Substitutions in a nanobody against an Actinopolyspora BRCT domain-containing protein

The target is a BRCT domain-containing protein from Actinopolyspora: MYFNGTTILLIGGSAELEKFREWARRSGFRLAGRVGPEVRYVIADEDVLDGSCTPEQGRMLARARGSGLECLSPATGQSCLRMLLEGRTPEVGRSGTVLTGGR

The starting nanobody, our first template, is: ELQLVESGGGLVQAGGSLTVSCAASGRTSGIALMGWSRQAPGKERELVAGILSNGLAHYADTVKGRFTISRDNAKNTLYLQMNSLKPEDTAMYYCAAVLENSYSEAEIYWGQGTQVTVSG

Every structure and outcome here is a computed prediction, with no binding measurement behind it.

1. The nanobody takes glutamine in place of Glu100 and threonine in place of Ile108, both in CDR3. Glu100 hydrogen-bonds to target Ser73, and Ile108 touches target Pro90. The ranking is essentially unchanged, so the template stays. Gln100 trades a bond to Ser73's side chain for one to target Thr76, while Thr108 makes little contact; the effects may be small or may cancel.

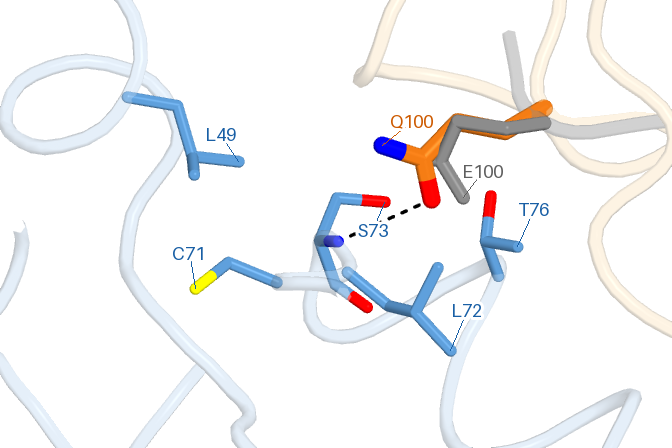
Glutamine (orange) in place of Glu100 (gray), with target Leu72, Ser73 and Thr76 (blue). Each close-up shows one of several predicted models, with close polar atoms joined by dashes; a bond that most other predictions lack is treated as absent in the text.

2. This round puts histidine in place of Ser53, phenylalanine in place of Val98 and leucine in place of Tyr103. The old residues meet target Glu70, Cys80 and Glu46, respectively. The variant ranks lower and cannot be placed reliably on the target. Crowding by the new rings is one possible cause.

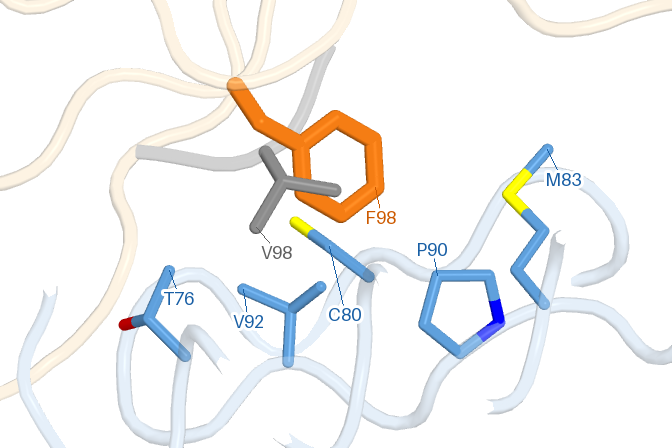
Phenylalanine in place of Val98, with target Cys80 and Met83.

3. Next come threonine in place of Ser53, serine in place of Tyr103 and lysine in place of Glu107. The first two positions hydrogen-bond to target Glu70 and Glu46, and Glu107 forms a salt bridge with target Arg94. The predicted effect is negative. The binding geometry is uncertain, though lysine could repel the arginine that glutamate attracts.

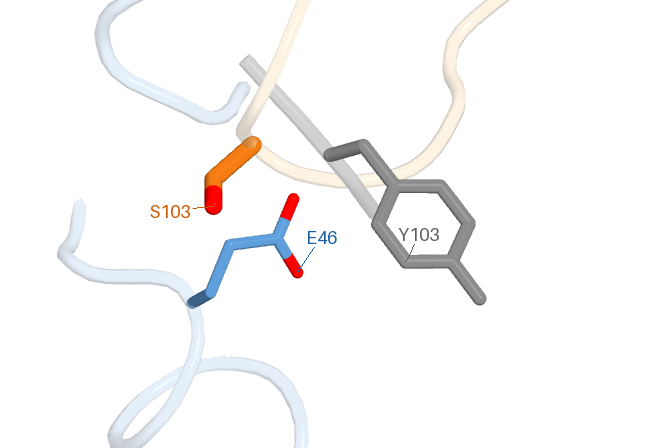
Serine in place of Tyr103, with target Glu46.

4. The substitutions are aspartate in place of Asn54 and threonine in place of both Ser102 and Glu105. Asn54's backbone bonds to target Glu70; the others only graze target Glu46 and Ala75. A weaker binder is expected. No dependable complex emerges, but an acid near Glu70 may be unfavorable.

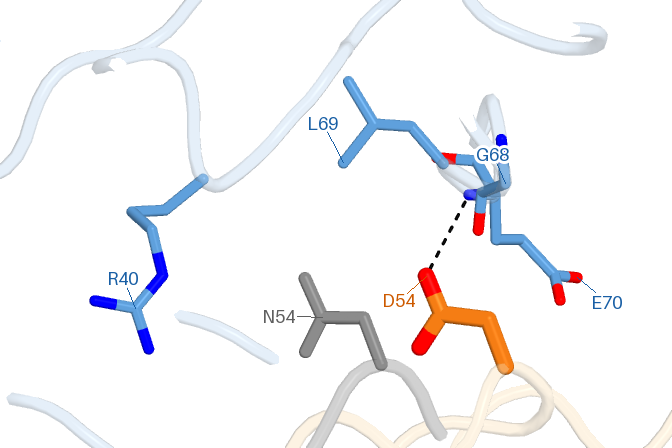
Aspartate in place of Asn54, with target Arg40 and Glu70.

5. This round tries lysine in place of Asn54, proline in place of Leu56 and arginine in place of Tyr103. Leu56 rests against target Phe3, Arg40 and Tyr41, while the others bond through their backbones to target Glu70 and Glu46. The design ranks higher and becomes the template. Lys54 keeps the backbone bond and also lies against Glu70, Pro56 touches Tyr41, and Arg103 finds no steady partner. Positive charge near Glu70 plausibly helps, but no substitution is isolated.

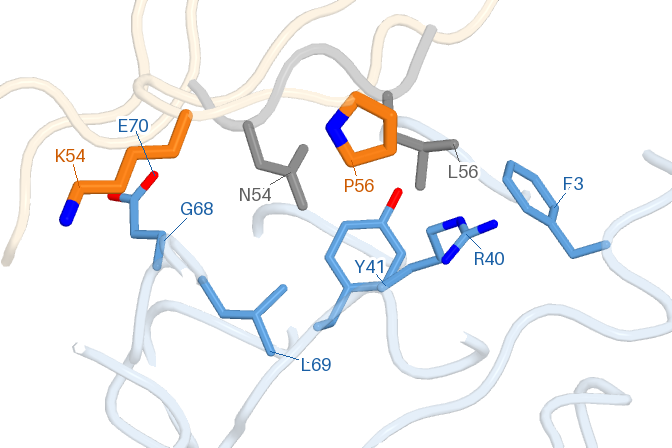
Lysine in place of Asn54 and proline in place of Leu56, with target Tyr41 and Glu70.

6. The template receives phenylalanine in place of Ala32, aspartate in place of Leu52 and leucine in place of Tyr109. Ala32 skims the target around Leu72, Leu52 contacts target Tyr41 and Cys80, and Tyr109 meets target Arg94. The predicted effect is strongly negative, with no trustworthy placement. Burying a charge at position 52 is a likely cost, since aspartate must give up its surrounding water.

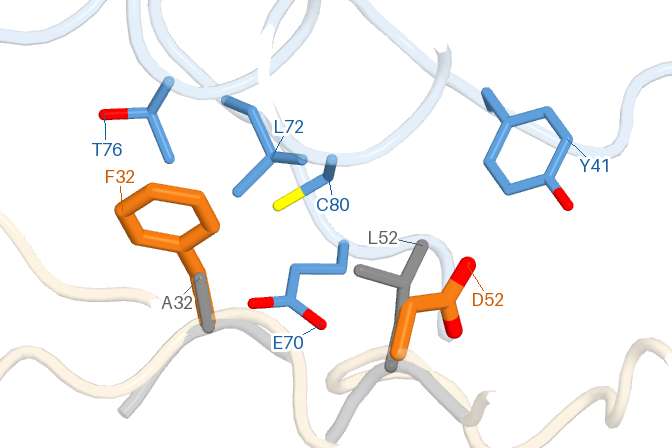
Phenylalanine in place of Ala32 and aspartate in place of Leu52, overlaid on the template's pose, with target Tyr41, Leu72 and Cys80.

7. The only substitution is isoleucine in place of Leu52, the CDR2 residue against target Tyr41 and Cys80. The result is expected to be a stronger binder and is carried forward. Ile52 keeps both contacts and adds target Leu81 and Leu84. These side chains are isomers, so the gain probably comes from shape: branching nearer the backbone seems to fit this hydrophobic patch.

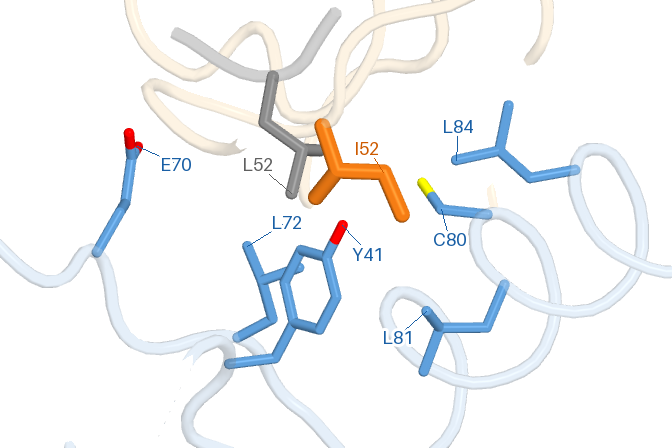
Isoleucine in place of Leu52, with target Tyr41, Cys80, Leu81 and Leu84.

8. This round combines threonine in place of His58, glutamine in place of Glu100 and proline in place of Ala106. His58 contacts target Phe3, Tyr41 and Leu84, Glu100 engages target Ser73 and Thr76, and Ala106 brushes target Thr76 and Ser79. The predicted effect is positive, and all three enter the template. Gln100 hydrogen-bonds to the target's Cys71 and Ser73 backbone and its Ser73 and Thr76 side chains. Pro106 sits against target Ala75 and Thr76, Thr58 exchanges Tyr41 for target Met1, and Arg103 now pairs with target Asp47. Unlike glutamate, glutamine can both donate and accept hydrogen bonds, which may help, although round 1 shows no net gain in different company.

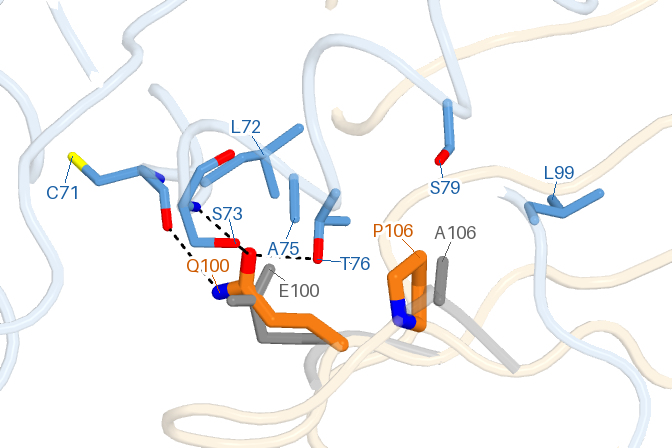
Glutamine in place of Glu100 and proline in place of Ala106, with target Cys71, Ser73, Ala75 and Thr76.

9. Here CDR3 takes isoleucine in place of Pro106, which lies on target Ala75 and Thr76. The variant ranks lower. Ile106 retains only Thr76, the nanobody shifts, and its Leu47 loses a backbone bond to target Gly87. Proline's ring may hold the loop in a useful shape.

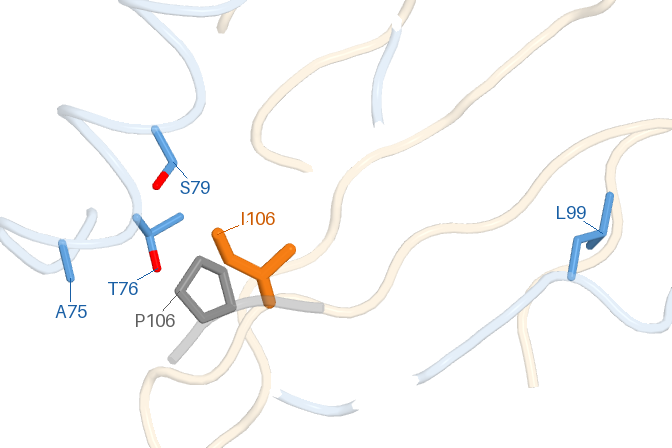
Isoleucine in place of Pro106, with target Ala75 and Thr76.

10. Leucine returns in place of Ile52, which touches target Tyr41, Cys80, Leu81 and Leu84. The predicted effect is negative. The Leu81 and Leu84 contacts disappear, mirroring round 7 and supporting the argument from shape.

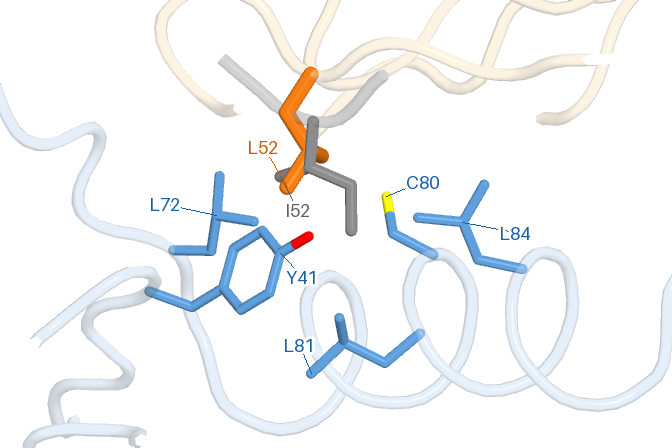
Leucine in place of Ile52, with target Cys80, Leu81 and Leu84.

11. Leucine in place of Ile52 now comes with glutamate in place of Gln100 and arginine in place of Asn101. Ile52 occupies its hydrophobic patch, Gln100 bonds to target Cys71, Ser73 and Thr76, and Asn101 scarcely reaches target Glu46. This design is expected to bind more weakly. Leu52 again loses packing, Glu100 makes none of those bonds, and Arg101 stays peripheral. Either loss could contribute.

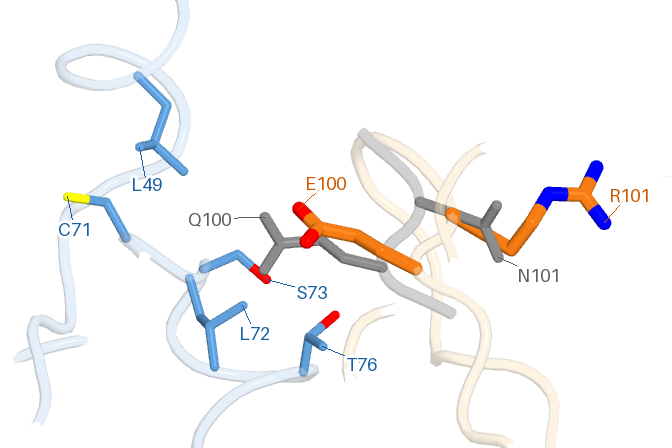
Glutamate in place of Gln100 and arginine in place of Asn101, with target Cys71, Ser73 and Thr76.

12. The nanobody gets arginine in place of Leu33 and phenylalanine in place of Tyr109. Leu33, in CDR1, presses on target Cys80 and Leu84, and Tyr109 on target Arg94. It ranks far lower, without a credible binding arrangement. Forcing a long, charged side chain against a hydrophobic helix face seems the likelier cause, though the two substitutions are not separated.

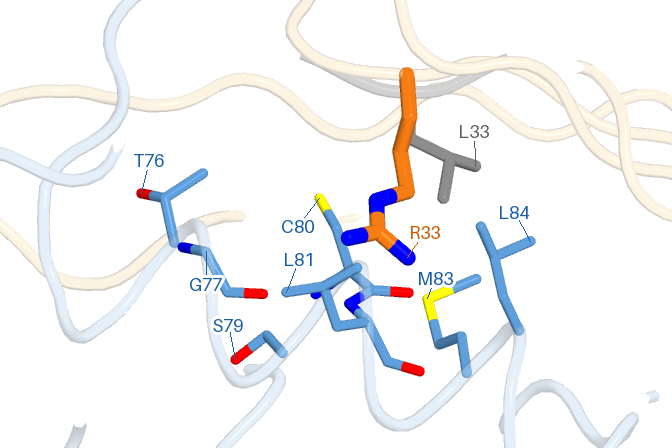
Arginine in place of Leu33, overlaid on the template's pose, with target Cys80, Met83 and Leu84.

13. This round puts tyrosine in place of Val98, which contacts target Cys80 and Met83. A weaker binder is predicted. Tyr98 keeps Met83 but leaves Cys80 for target Pro90, and the nanobody moves. An aromatic ring is probably too bulky here, consistent with round 2.

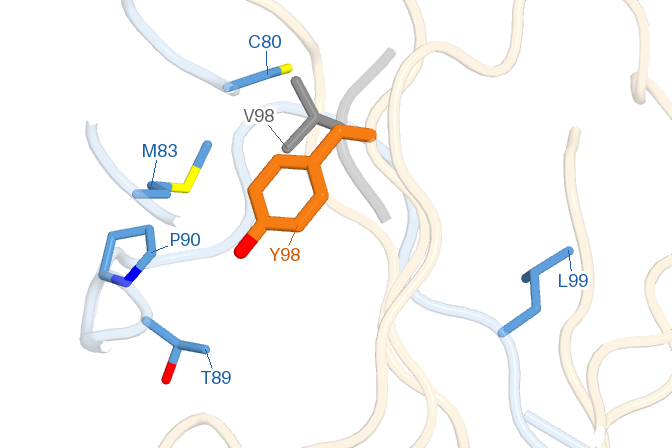
Tyrosine in place of Val98, with target Cys80, Met83 and Pro90.

14. The substitutions are leucine in place of Pro56, tyrosine in place of Arg103 and alanine in place of Pro106. Pro56 touches target Arg40 and Tyr41, Arg103 forms salt bridges with target Asp47 and Asp50, and Pro106 meets target Ala75 and Thr76. The predicted effect is large and negative. Tyr103 has no stable partner, Leu56 moves to target Phe3 and Thr6, and Ala106 to target Leu99. Ile52 also loses target Cys80 and Leu81. Lost charge pairing and looser loops may both matter.

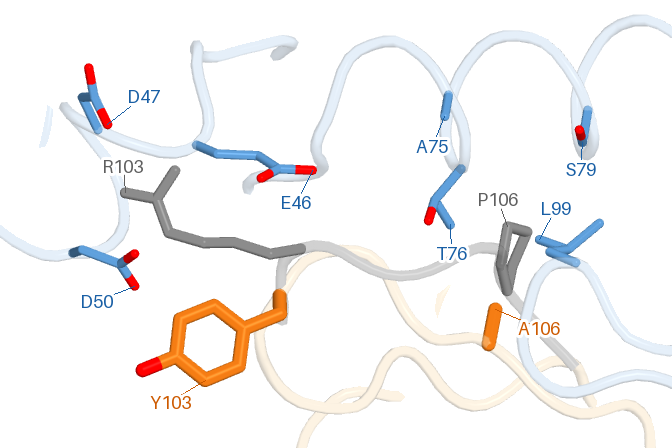
Alanine in place of Pro106 and tyrosine in place of Arg103, with target Asp47, Asp50 and Thr76.

15. Next are glycine in place of both Ser53 and Pro56, and arginine in place of Ile108. Ser53 bonds to target Glu70, Pro56 touches target Arg40 and Tyr41, and Ile108 contacts target Met83, Arg94 and Leu99. The predicted effect is about neutral, and the template is retained. The glycines make little contact, Arg108 preserves Met83 packing and a backbone bond to Arg94, and framework Trp110 gains one to target Gly96. Gains may offset losses.

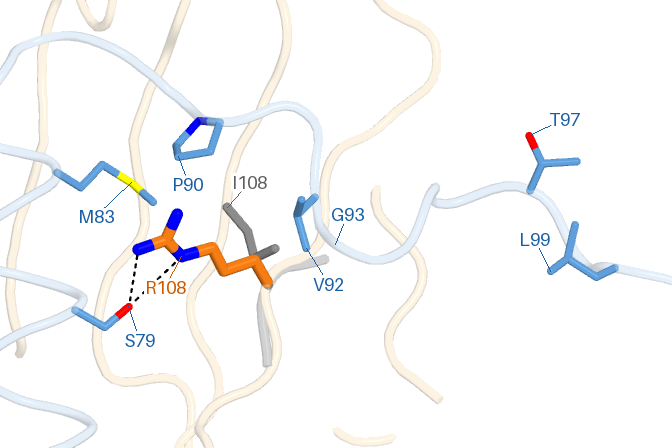
Arginine in place of Ile108, with target Met83 and Leu99.

16. The template takes lysine in place of Thr58 and arginine in place of Asn101. Thr58 lies against target Met1, Phe3 and Leu84, while Asn101 grazes target Glu46. The variant ranks higher and is adopted. Lys58 touches Phe3 and Leu84 and hydrogen-bonds to the Leu84 backbone, while binder Leu33 and Leu47 pick up target Met83. Arg101 still makes little contact, so lysine looks the likelier contributor, though it is not tested alone.

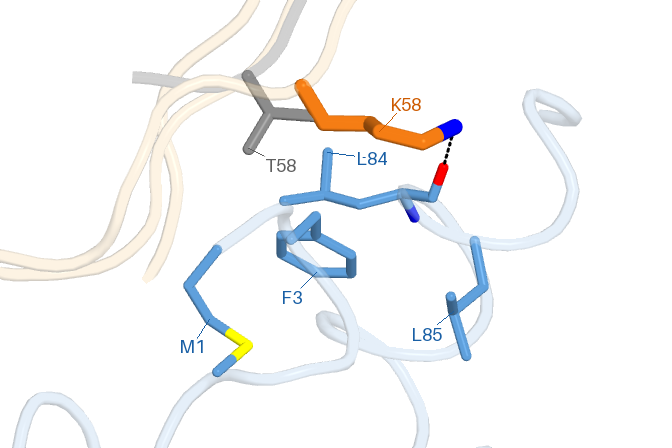
Lysine in place of Thr58, with target Met1, Phe3 and Leu84.

17. This round tries serine in place of Pro106, which now rests on target Thr76 and Leu99 and bonds to the latter's backbone. The design ranks lower. Ser106 makes only glancing contacts, again suggesting that proline's rigidity and compact nonpolar ring suit this position.

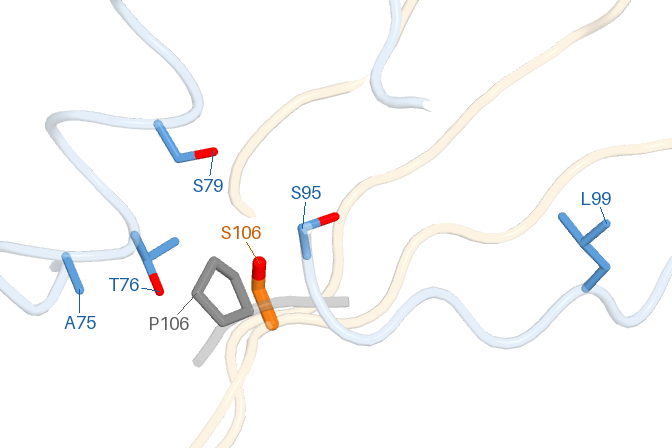
Serine in place of Pro106, with target Thr76 and Leu99.

The best design overall comes from round 16 and ranks far higher than the start. It carries Ile52, Lys54, Pro56, Lys58, Gln100, Arg101, Arg103 and Pro106, and its interface is confidently predicted: ELQLVESGGGLVQAGGSLTVSCAASGRTSGIALMGWSRQAPGKERELVAGIISKGPAKYADTVKGRFTISRDNAKNTLYLQMNSLKPEDTAMYYCAAVLQRSRSEPEIYWGQGTQVTVSG

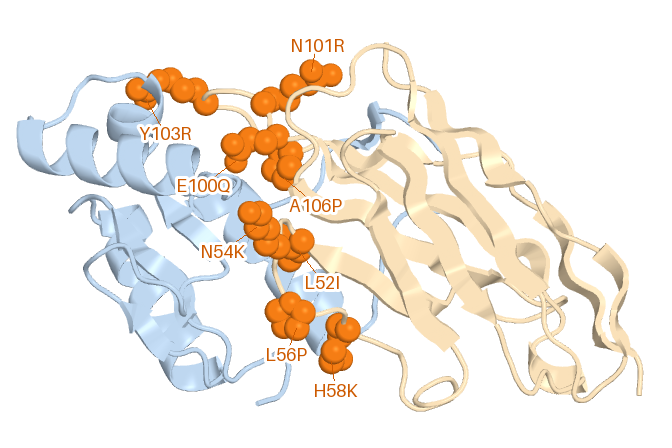
The final complex, with the target pale blue, the nanobody pale orange and the substituted side chains as orange spheres.

The predictions favor a binder that covers the target's helix face at Cys80, Leu81, Met83 and Leu84 with aliphatic side chains: Leu33, Leu47, Ile52 and Val98. Single substitutions give the clearest support, favoring isoleucine over leucine at 52, valine over tyrosine at 98, and proline over isoleucine or serine at 106.

Around this core, on evidence from combined substitutions, they favor an amide at 100 for target Cys71, Ser73 and Thr76, arginine at 103 for target Asp47 and Asp50, and lysines at 54 and 58 near the backbone of target Ser67 and Leu84. Binder residues 106 to 110 also run along target Ser95 to Leu99, held partly by backbone hydrogen bonds. The predictions argue against charge at 33 or 52, aromatic bulk at 98, and giving up the proline at 106.